Nanobody variants against a Eubacteriales heavy-metal-associated domain-containing protein

Target, the heavy-metal-associated domain-containing protein (possibly one domain of it): MNQVHYNVSGLINNPVKTQVKNVLEEIDGVQKVNIDLGRSTVEVHYNDPADDCSIRNAIEHVGCKVND

Starting nanobody, numbered sequentially: QVQLVETGGGLVQAGGSLRLSCAASGRTSSLLIYAWFRQAPGTEREFVALIKYDGSTEYADSVKGRFVISRDNDKNMAYLQMNSLKSEDTAIYYCGASSVLPKRDLRRTEAYWYWGQGTQVTVSS

Predicted complex (target, then binder):
């Protein structure tokens, strides 16, 4: 079980949170998604075939930005 | 993020061959899957073929044995070699791609994030 924890800009409201949660949960291998609007964070637990690159791409596809 | 452009369409006689190309630009190193769909007038886009990053492929039954999908990751290209063309193959062919492998059926349009403009293939008798 792998995990990532990102600071994410663009998490501005509950509709955006729902969009991000939905796109991440559709990724094959994603097990758990935690989004904290107040802290602007996204935490994802996953196995193969999901990977860090796919998760980052999905967050950015919604229009958010992953801050490193 | 990613732009797709299809080329290679045209008019061809039944029994002939045609090779479609899909050029990807932008964040192409993350593309995990390419697919070709086609749409005849008055119908929905139907699945033709897909190819994953690892080279594995799937084909619609109607094109098996006649069409070959391939990809060149160094050039960010996907190809559809269409042989033994029939009038039923007349359609606009669309390249689709995604940076994720979703849980849902990969033969549905909803699996794909990016789409090209389409290229017309017309097969005359």
């Amino acid at each position: 079980m792998n995990q990532v924890h990102y600071n994410v800009s663009g998490l501005i409201n509950n509709p955006v949170k729902t969009q991000v949660k939905n796109v991440l949960e559709e990724i094959d291998g994603v097990q758990k998604v935690n989004i904290d609007l107040g802290r602007s964070t996204v935490e994802v637990h996953y196995n193969d075939p999901a990977d860090d690159c796919s998760i980052r791409n999905a967050i950015e596809h919604v229009g958010c930005k992953v801050n490193d | 993020q990613v732009q797709l452009v299809e080329t290679g369409g045209g008019l061809v006689q039944a029994g002939g061959s045609l090779r479609l190309s899909c050029a990807a630009s932008g964040r192409t190193s993350s593309l995990l899957i390419y697919a070709w769909f086609r749409q005849a007038p008055g119908t929905e886009r139907e699945f033709v073929a897909l190819i994953k990053y690892d080279g594995s492929t799937e084909y619609a039954d109607s094109v098996k044995g006649r069409f070959v999908i391939s990809r060149d990751n160094d050039k960010n290209m996907a190809y559809l070699q269409m042989n033994s063309l029939k009038s039923e193959d007349t359609a606009i062919y669309y390249c689709g791609a995604s940076s994720v492998l979703p849980k849902r059926d990969l033969r549905r349009t909803e699996a794909y994030w990016y789409w090209g403009q389409g290229t017309q293939v017309t097969v005359s008798s």

All structures and binding outcomes here are computed predictions, with no experimental measurement behind them.

1. R27Q/W113Q changes binder R27 in CDR1, which bonds to target N57 and E60, and W113 in CDR3, which rests against target V23, N57, A58 and H61. Predicted association seems to deteriorate, so the starting nanobody remains the current lead. The mutant cannot be placed reliably, perhaps because it lacks both a salt bridge and a broad aromatic surface.

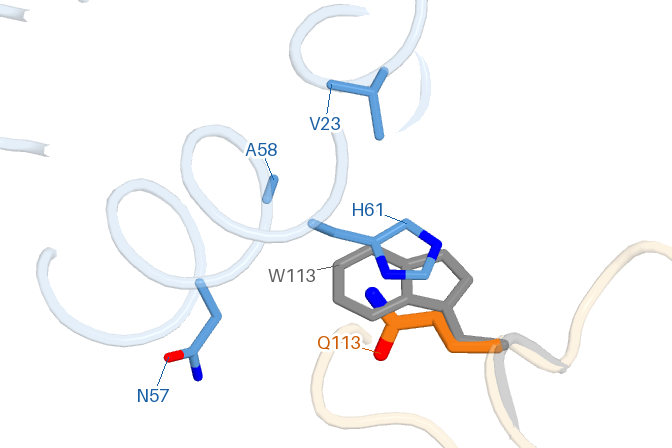
W113Q overlaid on the earlier pose near target V23, N57, A58 and H61, with the old side chain gray, the new orange and target residues blue. Each close-up shows one of several predicted models, with close polar atoms joined by dashes; only those that persist from model to model count as bonds in the text.

2. V100I/L101I changes two CDR3 residues: V100 lies against target I27 and S54, and L101 shares a backbone hydrogen bond with target D28. The mutant is predicted to bind more strongly and becomes the current lead. Its contacts at both positions are unchanged. Isoleucine may fill the space beside target I27 better, or β-branching may steady the backbone.

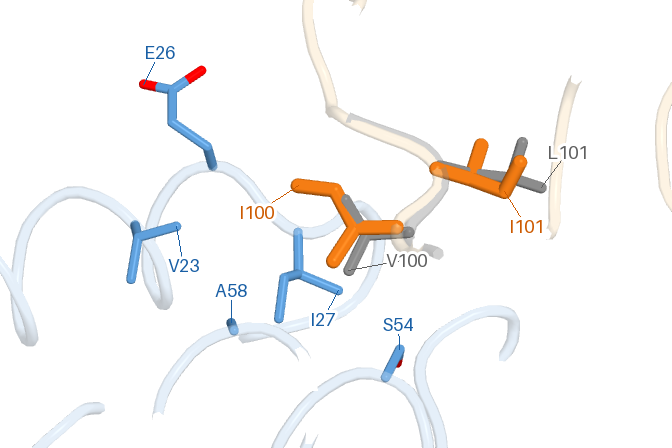
V100I/L101I near target E26, I27 and S54.

3. S30F/K103Q changes CDR1 S30, which grazes target N57, and CDR3 K103, which lies along target E26–D28 and hydrogen-bonds to the backbone of target E25, E26 and V30. Against the current lead, it loses heavily on predicted affinity. No dependable pose emerges. Neutral glutamine probably suits this acidic stretch poorly, and phenylalanine may be too bulky.

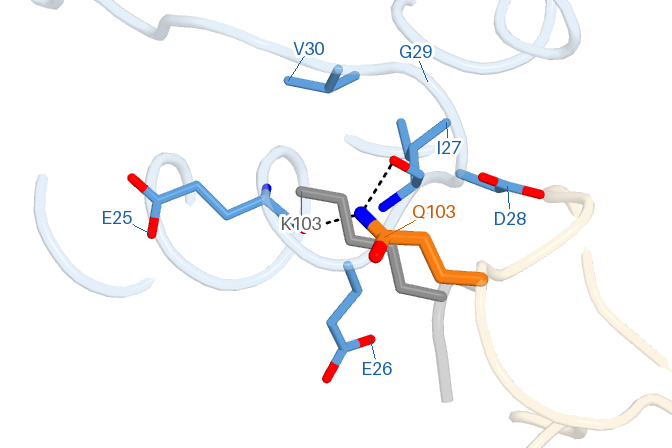
K103Q near target E25–V30.

4. I101N/W113Y changes I101, backbone-bonded to target D28, and W113, which now contacts target A58 and H61. Modelled association deteriorates sharply, and the current lead stays. The binding position is uncertain. Both changes reduce nonpolar surface, a possible cause.

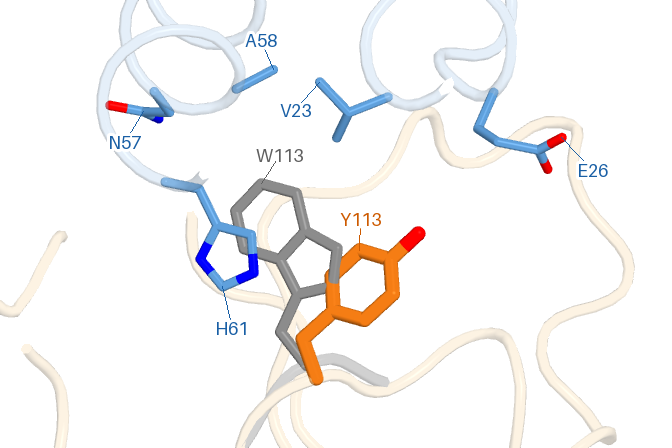
W113Y overlaid on the earlier pose near target V23, A58 and H61.

5. R104K/Y114Q changes two CDR3 residues: R104 forms a salt bridge with target E26, and Y114 leans on target H61. The mutant is expected to bind much more weakly than the current lead. Its pose is unresolved. Lysine keeps the charge but may grip the carboxylate less well, while glutamine offers the histidine no ring.

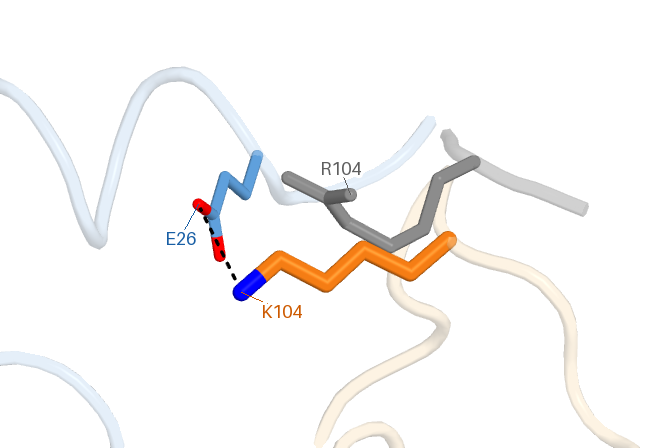
R104K near target E26.

6. R27E/I100F changes R27, paired with target E60, and I100, seated against target I27 and S54. The variant loses to the current lead on predicted affinity by a wide margin. No arrangement is trustworthy, but glutamate would be expected to repel target E60, and phenylalanine may overfill its site.

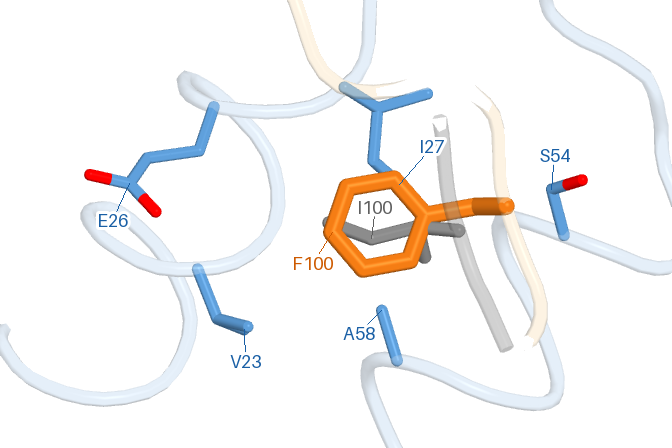
I100F near target I27, S54 and A58.

7. L32A/S99D/I100R/P102Y changes CDR1 L32, which brushes target S54, and three CDR3 residues. S99 contacts target N57 and bonds to it through its own backbone, I100 meets target I27 and S54, and P102 skims target E26–D28. Predicted association deteriorates greatly, leaving the current lead in place. The complex cannot be modelled with confidence. Added acid near an acidic surface and a charge against target I27 are both plausible causes.

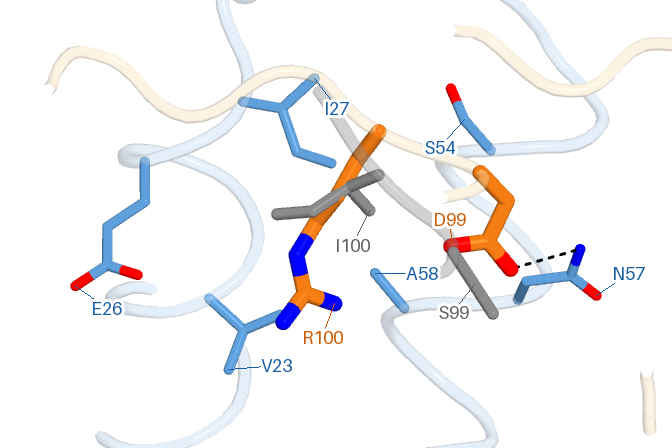
I100R/S99D near target I27, S54 and N57.

8. S99Y/I100L changes S99, beside target N57, and I100, beside target I27 and S54. The mutant is predicted to bind more weakly than the current lead. Its placement is unreliable. Tyrosine may crowd the site, or leucine's different branching may fit less snugly.

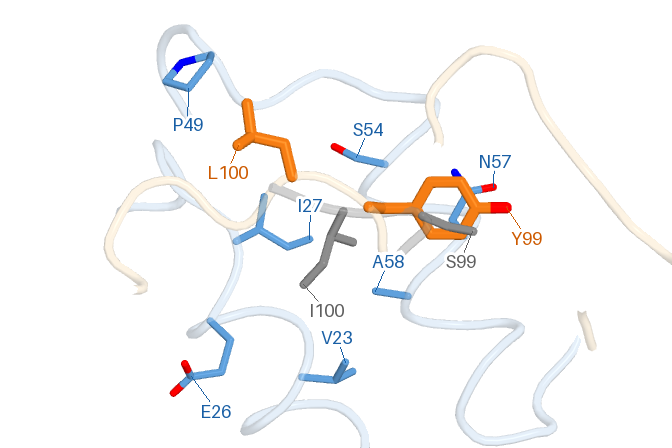
S99Y/I100L overlaid on the earlier pose near target I27, S54 and N57.

9. L32K/K103R changes L32, only lightly touching target S54, and K103, which bonds to the backbone of target E25, E26 and V30. The variant wins by a large margin on predicted affinity and becomes the current lead. K32 forms a salt bridge with target D51 and contacts target C53. R103 keeps the backbone bonds and adds one to target I27, while binder I100 and P102 settle against target E26. The new charge pair and arginine's extra hydrogen-bond donors probably both help.

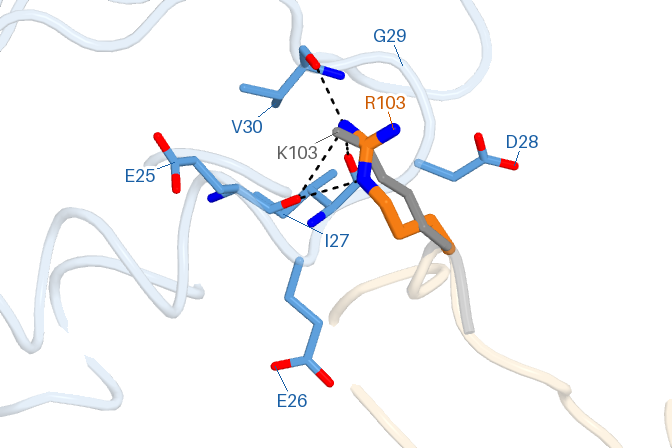
K103R near target E25–V30.

10. K32R/R103K changes K32, which engages target D51 and C53, and R103, bonded to the backbone of target E25–I27 and V30. Modelled association seems to deteriorate, and the current lead is kept. R32 retains the salt bridge but leaves target C53, and K103 lacks the bond to target I27. Both charges survive, so side-chain shape appears to matter too.

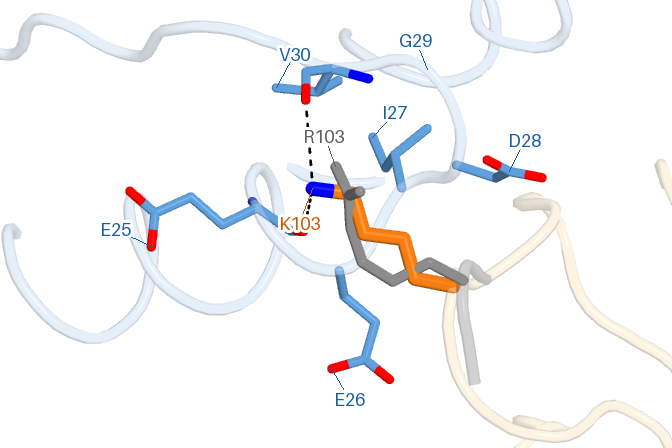
R103K near target E25–V30.

11. S30T/S99H changes S30, at the fringe of target C53 and N57, and S99, which contacts and backbone-bonds target N57. The mutant is predicted to bind about as strongly as the current lead, which stays. T30 contacts target C53 and hydrogen-bonds to target N57, and binder Y114 gains contact with target H61. H99 still touches target N57 but without the backbone bond, and binder K32 leaves target C53. Gains and losses may cancel.

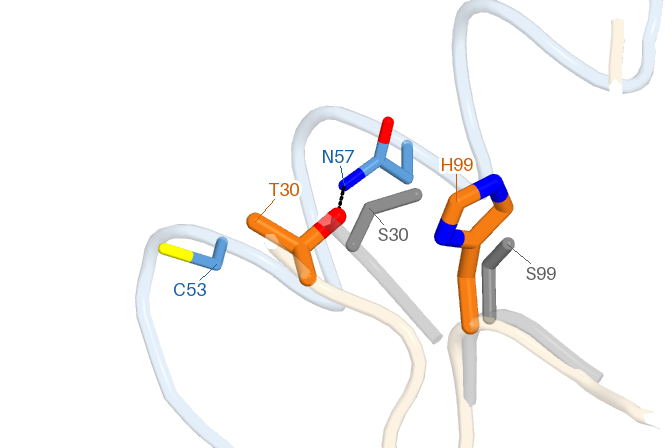
S99H/S30T near target C53 and N57.

12. S99T/I101V changes S99 and I101, whose backbones bond to target N57 and D28, respectively. Against the current lead, the variant loses heavily on predicted affinity. V101 keeps its bond, whereas T99 retains only contact. Binder K32 and I100 withdraw from target C53 and E26, while binder S30 and W113 gain contacts with target N57 and V23. These mixed shifts do not explain so large a drop.

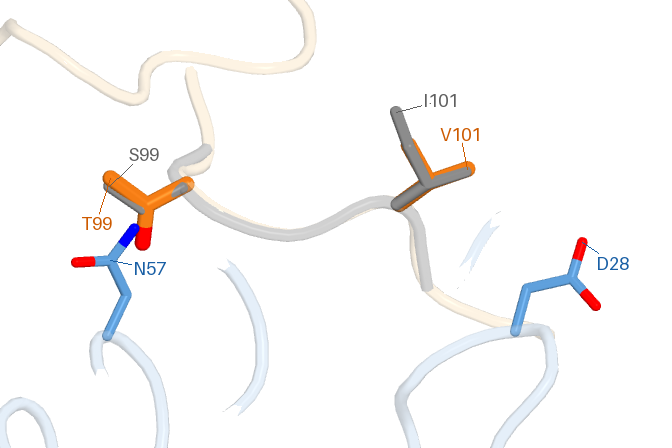
I101V/S99T near target D28 and N57.

13. Y34M/S56T/S99H/D105P changes S99, next to target N57, and three residues without steady target contact, in CDR1 (Y34), CDR2 (S56) and CDR3 (D105). Predicted association seems to improve, and the mutant becomes the current lead. H99 touches target N57 without the backbone bond, and the other three stay off the interface. Binder S29 now bonds to target N57 through its backbone, I101 reaches target P49, and W113 meets target V23. Binder K32 loses target C53, and R103 loses its bond to target I27 and its packing against target E26. The benefit may be indirect, through loop shape or the removal of a negative charge, but no single change can be credited.

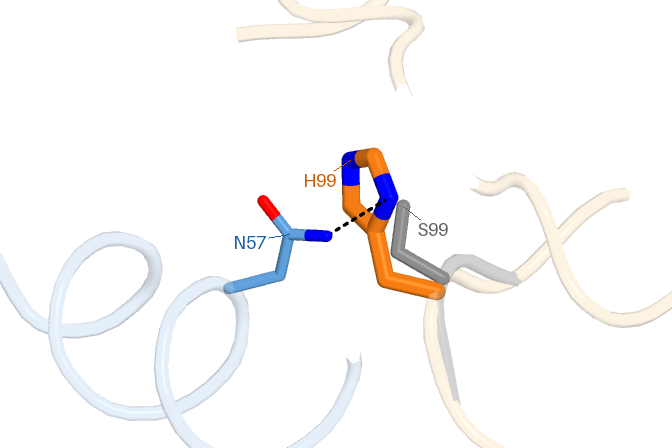
S99H near target N57.

14. H99A/R103K changes H99, against target N57, and R103, bonded to the backbone of target E25, E26 and V30. The mutant is expected to bind more weakly than the current lead. A99 restores the backbone bond to target N57 as binder S29 loses its own, and K103 releases target V30. Binder R108 replaces R104 as the partner of target E26, and P102 moves off that residue. A looser hold on this stretch probably outweighs small gains elsewhere.

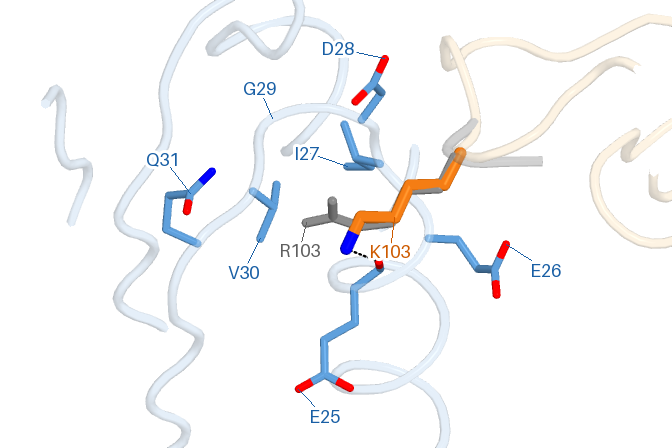
R103K near target E25–Q31.

15. R27T/K32Q changes R27 and K32, which form salt bridges with target E60 and D51, respectively. The variant falls far behind the current lead on predicted affinity. T27 makes no lasting contact, and Q32 only grazes target S54. New hydrogen bonds from binder S29 and H99 apparently cannot replace the lost charge pairs.

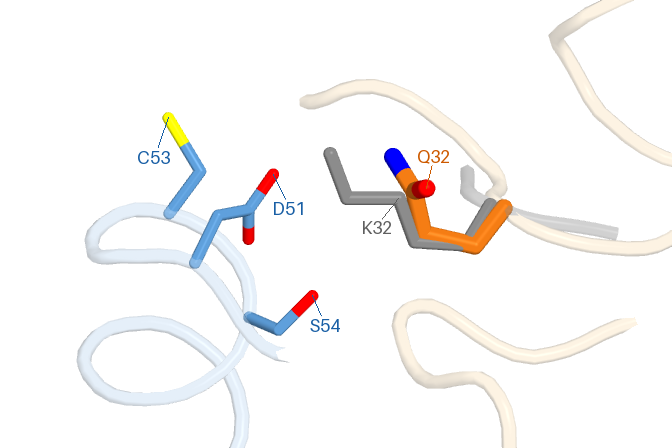
K32Q near target D51, C53 and S54.

16. R103K/Y114F changes R103, bonded to the backbone of target E25, E26 and V30, and Y114, which touches and hydrogen-bonds target H61. Modelled association seems to deteriorate, so the current lead stands. K103 again releases target V30, F114 has no steady contact, and binder P102 leaves target E26. Tyrosine's hydroxyl may help hold its ring in place.

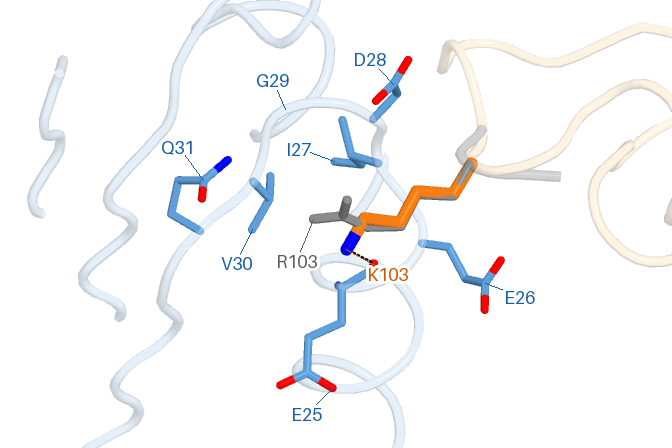
R103K near target E25–Q31.

17. I100V/Y114N changes I100, against target E26, I27 and S54, and Y114, bonded to target H61. The mutant is predicted to bind much more weakly than the current lead. V100 loses target E26, N114 disengages, and binder S29 loses its bond to target N57. Both replacements seem too short for their sites.

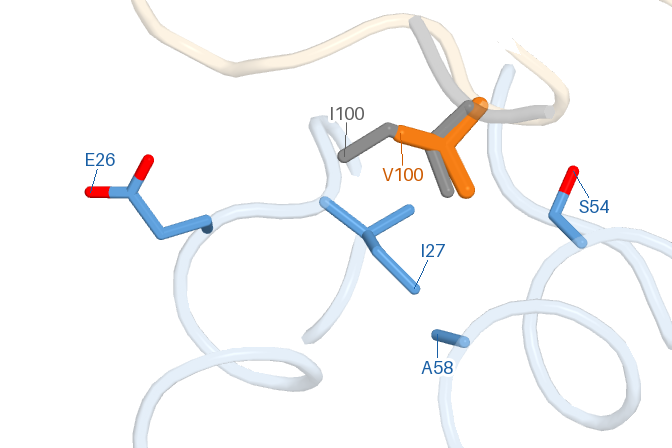
I100V near target E26, I27, S54 and A58.

18. K32Y/H99Y/I100V/R103K changes K32, paired with target D51; H99, beside target N57; I100, against target E26, I27 and S54; and R103, bonded to the target backbone. The variant loses to the current lead on predicted affinity by a large margin. No credible pose is found. Losing the salt bridge and shortening two central side chains are likely contributors.

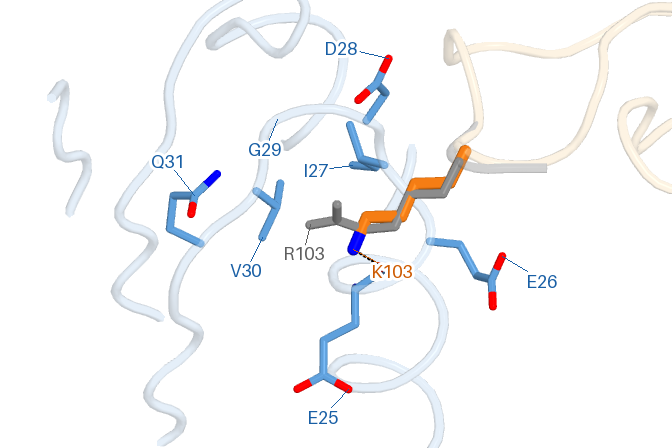
R103K near target E25–Q31.

The best design overall is mutant 13, which carries L32K/Y34M/S56T/S99H/V100I/L101I/K103R/D105P. It is predicted to bind far more strongly than the starting nanobody, with a confidently modelled interface.

Final sequence: QVQLVETGGGLVQAGGSLRLSCAASGRTSSLKIMAWFRQAPGTEREFVALIKYDGTTEYADSVKGRFVISRDNDKNMAYLQMNSLKSEDTAIYYCGASHIIPRRPLRRTEAYWYWGQGTQVTVSS

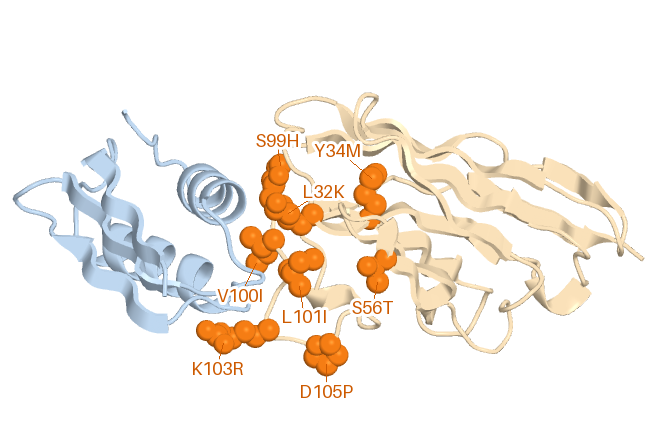
The final complex, with the target pale blue, the binder pale orange and side chains that differ from the start as orange spheres.

The predictions favor a binder that meets this target's acidic residues with positive charge: R27 at target E60, K32 at target D51 and R104 at target E26. At the centre they favor I100 against target E26, I27 and S54, I101 backbone-bonded to target D28, and R103 bonded to the backbone of target E25, E26 and V30. Aromatic W113 and Y114 cover the helical patch formed by target V23, A58 and H61, while serine or histidine at binder position 99 suits target N57. The predictions disfavor neutralizing or reversing those charges, lysine at 103, resizing or rebranching I100, and replacing either aromatic residue. Every mutant combines changes, so each single-position preference remains an inference.